# Shaping a nanobody against a DUF1987 domain

The target is a DUF1987 domain-containing protein from a Bacteroidales bacterium, and the binder is a nanobody. All structures and binding effects here are model predictions, so experiments could show something different.

Target sequence: MNNLFVDATSITPRVEFSKHENIFRIEGKSLPEDVKNFYLPLIQWFDQYKLDPNPTTNLFIDLEYFNTSSSKMILIILNKIRDIQKNGYQVLVIWSYPPHDVEIEESGEEFAELLNIPFQFISKS

Starting nanobody: QVQLVETGGGLVQPGGSLRLSCTASGFSFSNEIATWYRQAPGKQRELVAVINSDGDETNYTDSVRGRFTISRDNTKNMVYLQMNSLKPEDTAVYYCNVHSSSSWGQGTQVTVSS

Modelled complex:
Amino acid sequence: MNNLFVDATSITPRVEFSKHENIFRIEGKSLPEDVKNFYLPLIQWFDQYKLDPNPTTNLFIDLEYFNTSSSKMILIILNKIRDIQKNGYQVLVIWSYPPHDVEIEESGEEFAELLNIPFQFISKS
Amino acid sequence: QVQLVETGGGLVQPGGSLRLSCTASGFSFSNEIATWYRQAPGKQRELVAVINSDGDETNYTDSVRGRFTISRDNTKNMVYLQMNSLKPEDTAVYYCNVHSSSSWGQGTQVTVSS
């Protein structure tokens, strides 16, 4: 399964998904002009990955900011993580947030409660 | 260029302790979330512990919780892993990493054997 790597821009996050290295990271800012085009490859990657996932998957979400349309796409990805857990594999979402932005932390807490999958919350500093 | 160096591994009996160290050259840890991973032969690399940039929040994988402690000293540009109550299942090469980097060090071998 090929790796997915996307360089960050001022309005789109850095993405690094590697099954072989067991690395799953999304970090930066998410304000894409076309949210579906940016996130579709990420969603498709996890649709393939979840068919034969690693025994343990740790997804790092380290976003300084994301808009409402990005929030919906992030939830779709997190549903793929829940599908992996429901199939008997271990999952963890590591949700990092800026220390002065309670809305980012609260969004992660809402996702954790909605999906009932394990989260670890870490203030960036 | 970024270089990560892990030290402190060795051979130890079950129930023993080791303290791993990680240092970096070419950048400062002080703005980074730091992690420890481990990889046993023939197994995938797995997350062990996470620490935020100030060192005041930590998290651990369930298999090491209560036995391992991650810490940092930003004045020395160092990250540590104190490993207590070691088990044969902890045998692996241990790697440190920073959240924004795809660079890996050579790792340090920990072997727990009776």

The site is a face of beta strands and nearby loops. It includes the target's hydrophobic I23, F60 and I122, its charged R25 and D62, and the end of its chain, S123 to S125. The nanobody meets it with framework residues and its three binding loops, CDR1 to CDR3. Numbering is sequential along each chain and follows no antibody scheme.

Every substitution is in the binder. Each variant is built on and compared with the running best, initially the starting nanobody.

## CDR2 and CDR3 on the strands

Binder E57, in CDR2, rests against target S123 and hydrogen-bonds to its backbone. Is E57F predicted to improve on the running best?

Result: No, it is a large step backward. The model cannot place the variant reliably. Phenylalanine's ring cannot make that hydrogen bond, which probably helps hold CDR2 in place.

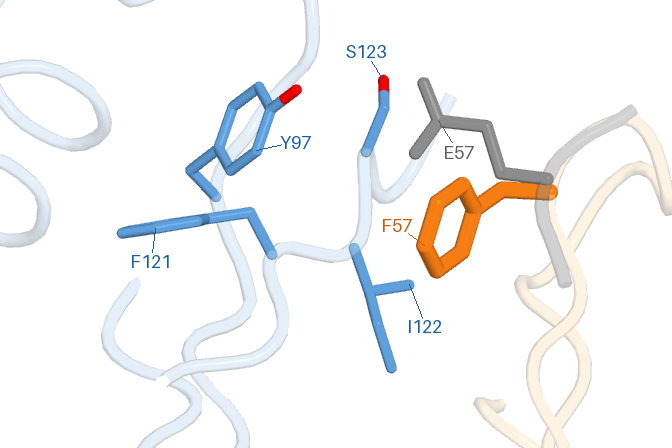
E57F near target Y97, F121, I122 and S123, with the old side chain gray, the new one orange and target residues blue. Dashes in these pictures mark polar contacts in a single prediction; the text counts only contacts that most of the models share.

E57K/H99K changes the same glutamate along with CDR3's H99, which lies against target R25, F60 and D62 and hydrogen-bonds to D62. Is this a tighter or a looser binder in the model?

Result: Much looser, with no dependable binding geometry. Reversing the charge at 57 or bringing lysine near target R25 could each be responsible.

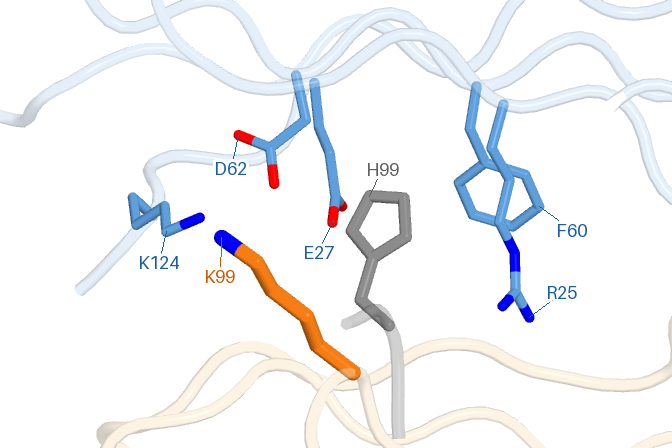
H99K, overlaid on the earlier pose, near target R25, E27, F60 and D62.

V98, in CDR3, only grazes target R25. Would the model prefer V98L over the running best?

Result: No, the running best is predicted to bind far better. The variant finds no convincing position. So faint a contact does not explain this, though valine's branching may help shape the loop.

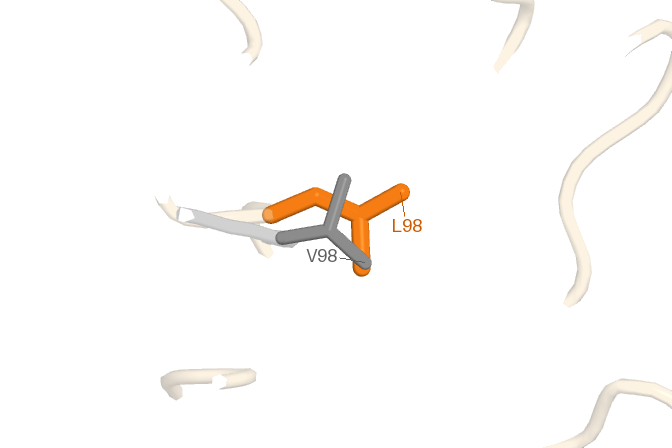
V98L, with no target residue close enough to be drawn.

N97, at the base of CDR3, hydrogen-bonds to target R25. Suppose you need predicted binding at least as good as the running best. Does N97S clear that bar?

Result: No, it falls short, and its placement is uncertain. Serine is polar but shorter than asparagine, so it may not reach the arginine.

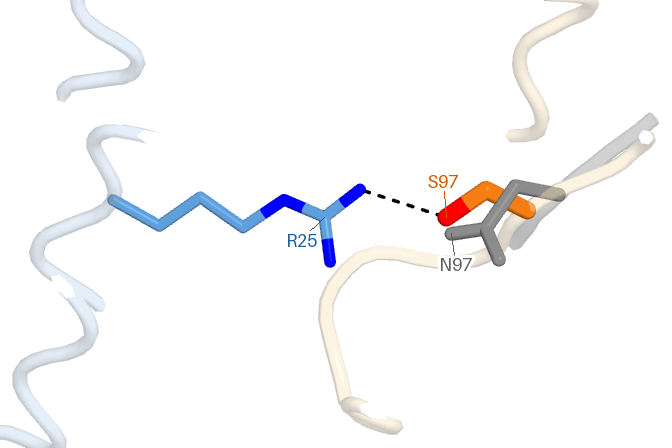
N97S beside target R25.

N97E/V98W replaces both that hydrogen-bonding asparagine and the valine that grazes target R25. What is the predicted verdict?

Result: Strongly detrimental. No trustworthy complex emerges. Glutamate could in principle pair with arginine, but its extra length, or tryptophan's bulk, may disturb the loop.

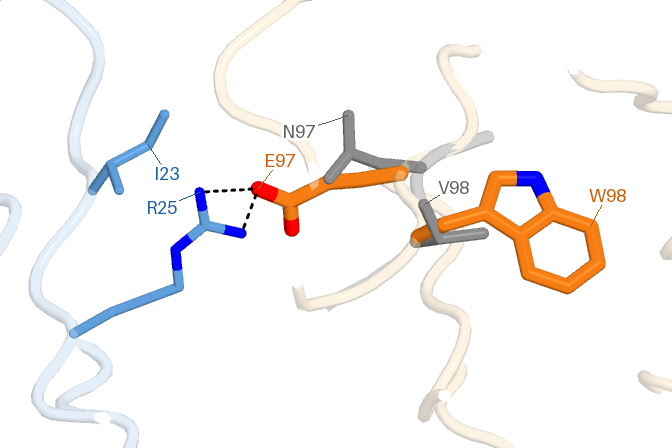
N97E/V98W near target I23 and R25.

H99K/S102D replaces the histidine bonded to target D62 and a CDR3 serine that brushes target R14 and E16. Does it improve predicted binding?

Result: No, it makes it much worse, and the model settles on no clear arrangement. Both variants containing K99 fare badly, which casts suspicion on lysine, although neither isolates it.

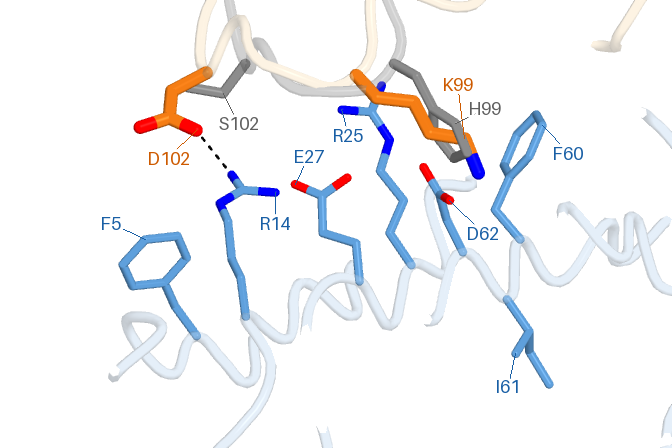
H99K/S102D near target R14, R25, E27, F60 and D62.

## The chain end and its neighbouring strands

S53, in CDR2, hydrogen-bonds to the backbone of target K124 and touches S125. Is S53D a predicted improvement over the running best?

Result: Yes, and it becomes the running best. D53 lies against target K124 and bonds to the S125 backbone. Binder D54 trades packing against target S125 for a hydrogen bond, binder E57 adds one to target S123, and binder V50 reaches target F60. A negative charge plausibly suits the nearby lysine, though D53 forms no salt bridge.

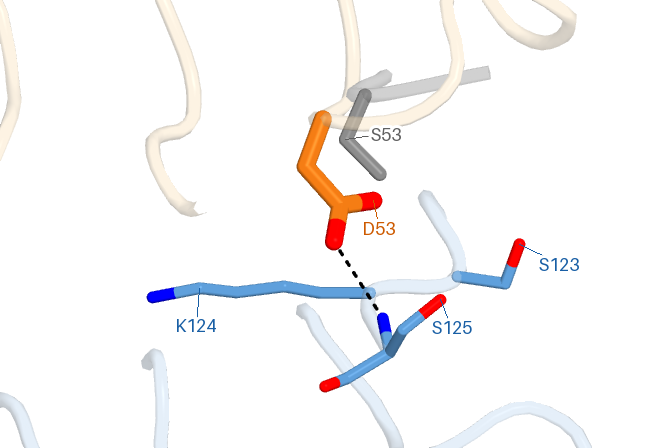
S53D beside target S123, K124 and S125.

I33, in CDR1, leans on target K124, while S102 skims target F5, R14 and E16. Is I33K/S102M predicted to bind more tightly or more loosely?

Result: Far more loosely, with no reliable placement. Repulsion between K33 and the target's lysine is a reasonable guess, but the methionine may contribute too.

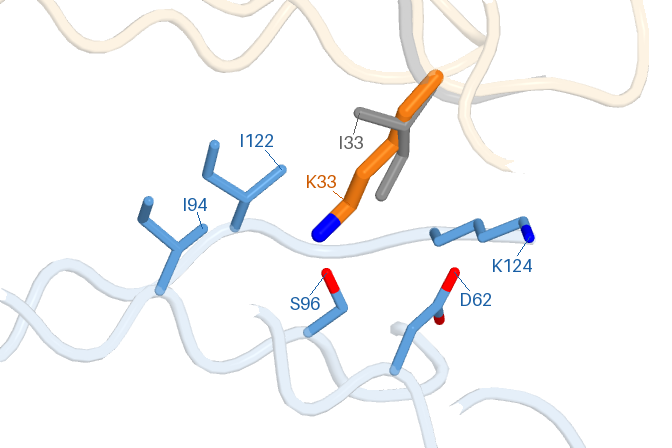
I33K, overlaid on the earlier pose, near target D62, I94, I122 and K124.

N59, in CDR2, now both touches and hydrogen-bonds to target Q120. Would the model prefer N59S?

Result: No, neither is predicted to bind better, and N59 stays. Serine keeps both interactions, while binder E57 loses its packing against target S123. A smaller polar group apparently does the same job here.

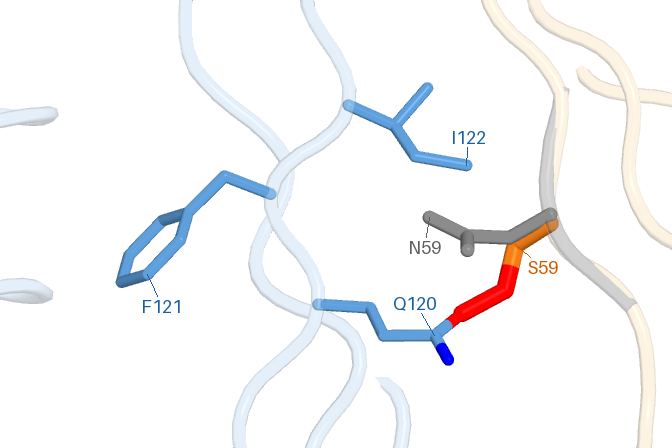
N59S near target Q120, F121 and I122.

V50, in CDR2, sits against target F60 and I122. H99 contacts target R25 and F60, bonds to D62, and uses its backbone to bond to R14 and R25. Does V50F/H99Y at least match the running best in predicted binding?

Result: No, it falls far short and cannot be positioned with confidence. Two larger rings may crowd target F60, though either alone could be the cause.

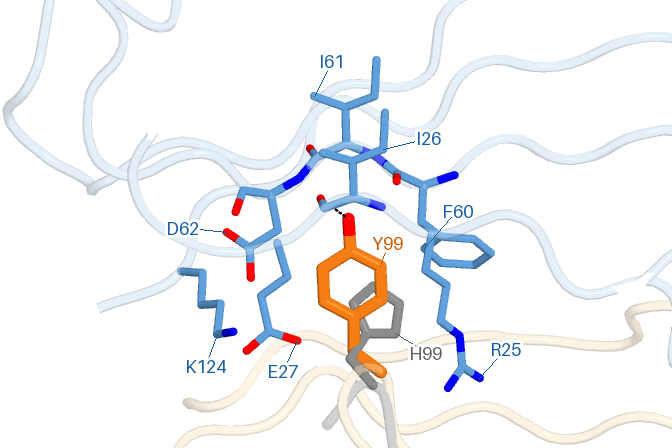
H99Y near target R25, E27, F60 and D62.

## Around target F60 and I122

N31D/H99L changes a CDR1 asparagine at the fringe of target K124 and the histidine lying over target R25, F60 and D62. What is the model's verdict?

Result: Beneficial, and both substitutions carry forward. L99 keeps the backbone bonds to target R14 and R25 and nestles against F60 and D62, giving up the D62 hydrogen bond and the packing against R25. Binder Q44 gains a hydrogen bond to target N54. Leucine may suit the hydrophobic F60, and D31, still only grazing K124, may add charge attraction. Their shares cannot be separated.

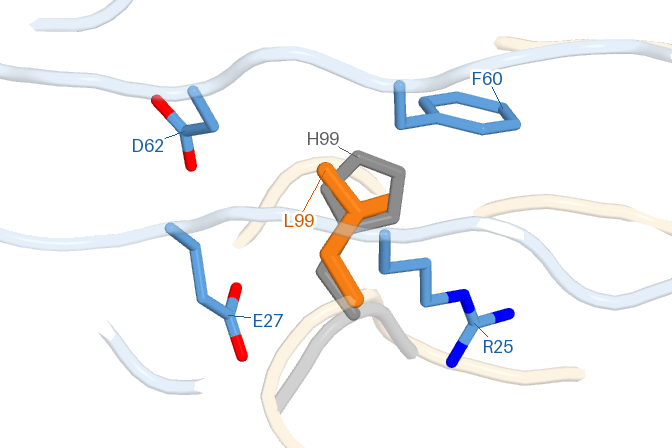
H99L near target R25, E27, F60 and D62.

L99 now covers target F60 and D62. Does L99F improve predicted binding?

Result: No, it makes it worse. Phenylalanine keeps leucine's contacts and also reaches target E27, so more contact is no guarantee. A rigid ring may fit less comfortably beside the acidic E27 and D62.

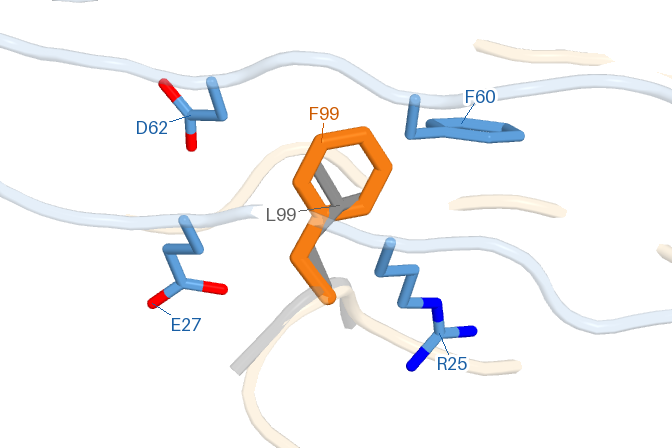
L99F near target R25, E27, F60 and D62.

N52, in CDR2, rests on target I122 and bonds to the S123 backbone, while N97 bonds to target R25. Is N52D/N97Q an improvement in the model?

Result: No, it is a major step backward, without a credible complex. Both changes look conservative, but aspartate loses the amide's hydrogen-bond donor and glutamine moves its amide farther out. Either could break a precise contact.

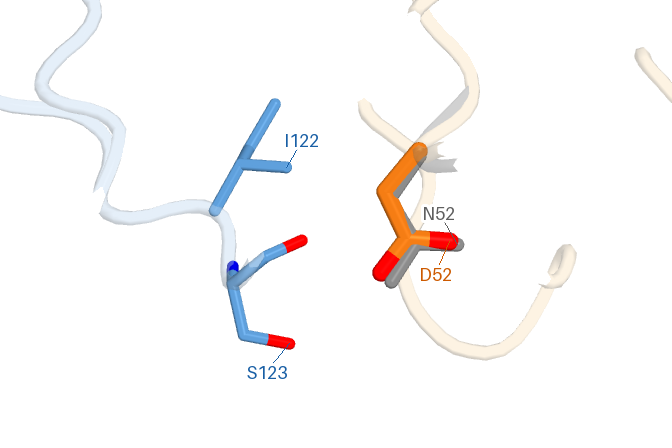
N52D, overlaid on the earlier pose, beside target I122 and S123.

N52L/L99E removes the asparagine bonded to target S123 and the leucine covering target F60 and D62. Is predicted binding tighter or looser?

Result: Much looser, and the binding geometry is unresolved. Leucine's side chain cannot hydrogen-bond, and glutamate would sit near target E27 and D62, so both are plausible liabilities.

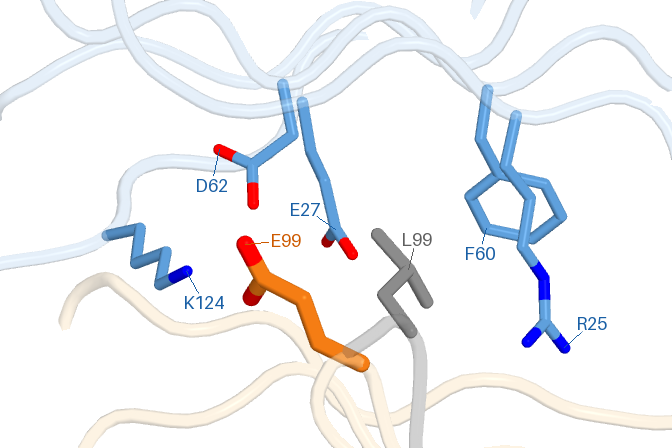
L99E, overlaid on the earlier pose, near target R25, E27, F60 and D62.

## The loops around target K124, Q120 and R25

F29 and E32, both in CDR1, make no lasting contact with the target. Would the model prefer F29I/E32D?

Result: Yes, it is predicted to bind better, and both substitutions are kept. D32 forms a salt bridge with target K124, despite nearing the like charges of E27 and D62. I29 stays out of contact. Binder L99 now presses on target R25, while binder N59 loses its bond to target Q120. The salt bridge is an appealing explanation, but I29 could help by reshaping the loop.

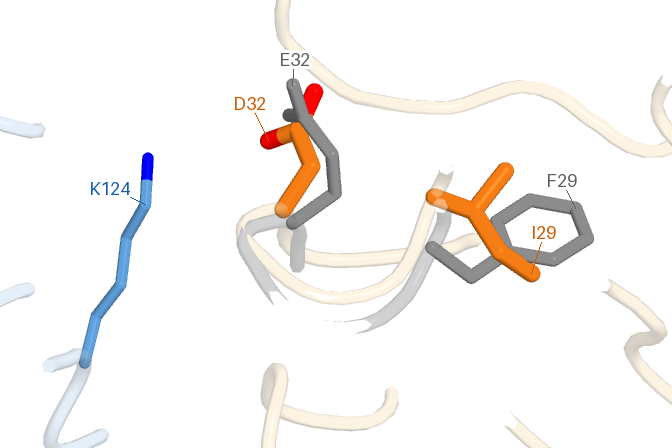
F29I/E32D with target K124.

V98 now bonds through its backbone to target R25, and L99 lies against target R25, F60 and D62. Does V98Q/L99Y hold its own against the running best in the prediction?

Result: No, it falls far short, with no secure placement. Tyrosine may be too bulky, as L99F suggests, and losing valine may unsettle CDR3, as V98L suggests.

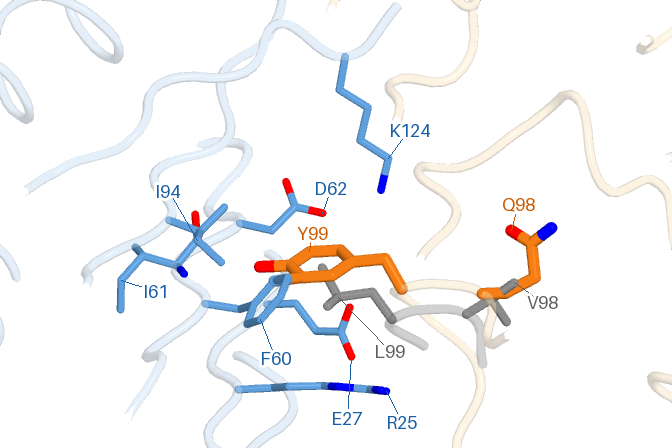
V98Q/L99Y near target R25, E27, F60 and D62.

N59 at this point touches target Q120 without a hydrogen bond. What is the predicted verdict on N59H?

Result: Beneficial, making this the running best. Histidine restores the bond to target Q120 and extends to L92. Its ring probably helps by offering both a polar atom and a broader packing surface.

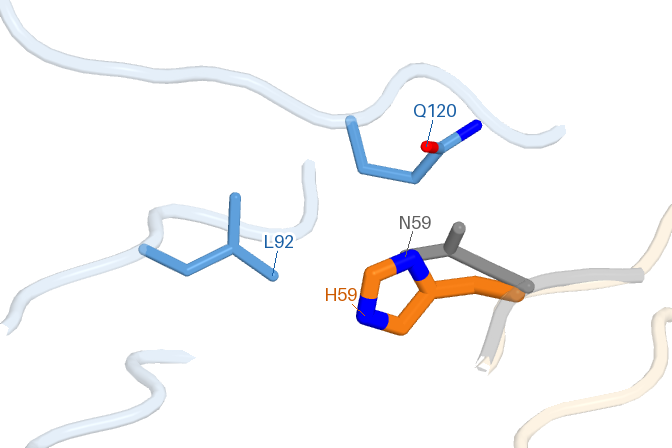
N59H beside target L92 and Q120.

N52 and D53 lie against target I122 and K124, bonding to the backbone of S123 and S125 respectively. Does N52R/D53L improve predicted binding?

Result: No, it makes it far worse, and the model cannot seat the nanobody reliably. Arginine adds bulk and positive charge near target K124, while leucine removes a negative charge. Either could loosen CDR2's hold.

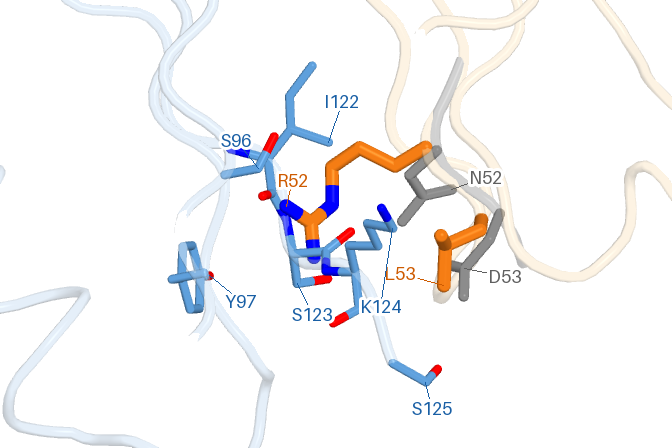
N52R/D53L, overlaid on the earlier pose, near target I122, S123, K124 and S125.

D53N/N97Y changes the aspartate beside target K124 and S125 and the asparagine bonded to target R25. Is it a predicted improvement?

Result: No, it is a large step backward. N53 keeps aspartate's contacts. Y97 loses the R25 hydrogen bond, instead bonding to target E16 and lying against I23 and R25. Binder W104 gains contact and a hydrogen bond with target E21, but binder D32 moves away from target E27 and D62 and loses its K124 salt bridge. Tyrosine may shift the binder, though the lost charge at 53 could also matter.

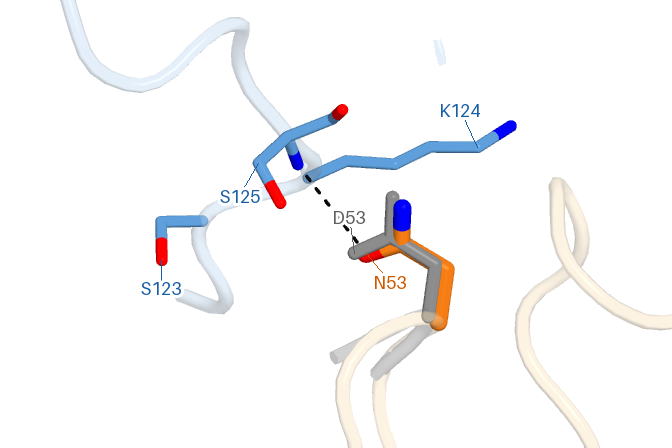
D53N beside target S123, K124 and S125.

## The whole interface

The best design carries F29I/N31D/E32D/S53D/N59H/H99L. It is predicted to bind far better than the starting nanobody, and its interface is modelled with confidence.

Final nanobody: QVQLVETGGGLVQPGGSLRLSCTASGFSISDDIATWYRQAPGKQRELVAVINDDGDETHYTDSVRGRFTISRDNTKNMVYLQMNSLKPEDTAVYYCNVLSSSSWGQGTQVTVSS

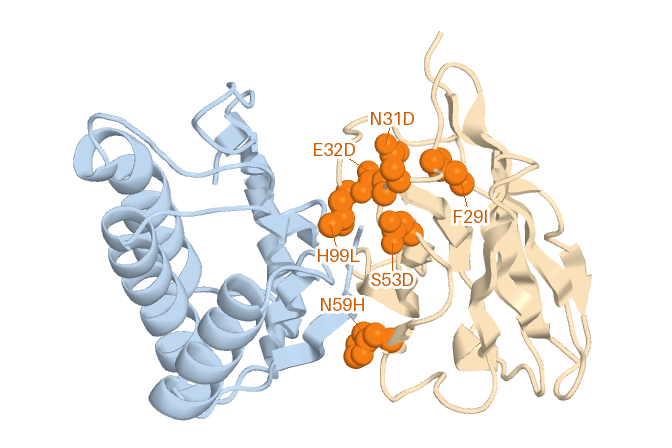
The final complex, with the target pale blue, the binder pale orange and side chains that differ from the start as orange spheres.

The predictions favor modest hydrophobic side chains around target F60 and I122, supplied by binder V50 and L99 with support from T35 and L47. At target R25 they favor keeping binder N97 and V98, alongside the backbone bonds from 98 and 99. Framework contacts, never varied here, complete the surface: binder Y37 and W104 meet target I23, R45 pairs with target E21, and Q44 bonds to target N54.

At the target's chain end, the predictions favor short acidic residues at binder 32 and 53 flanking K124, I33 against that lysine, and N52 and E57 bonding to S123. At binder 59 they favor histidine, which reaches both target Q120 and L92.

They disfavor phenylalanine at binder 57 or 99, serine at 97 and leucine at 98. Paired substitutions also warn, less conclusively, against added positive charge near target K124, charged residues at binder 99, and larger side chains at 50, 52 and 97.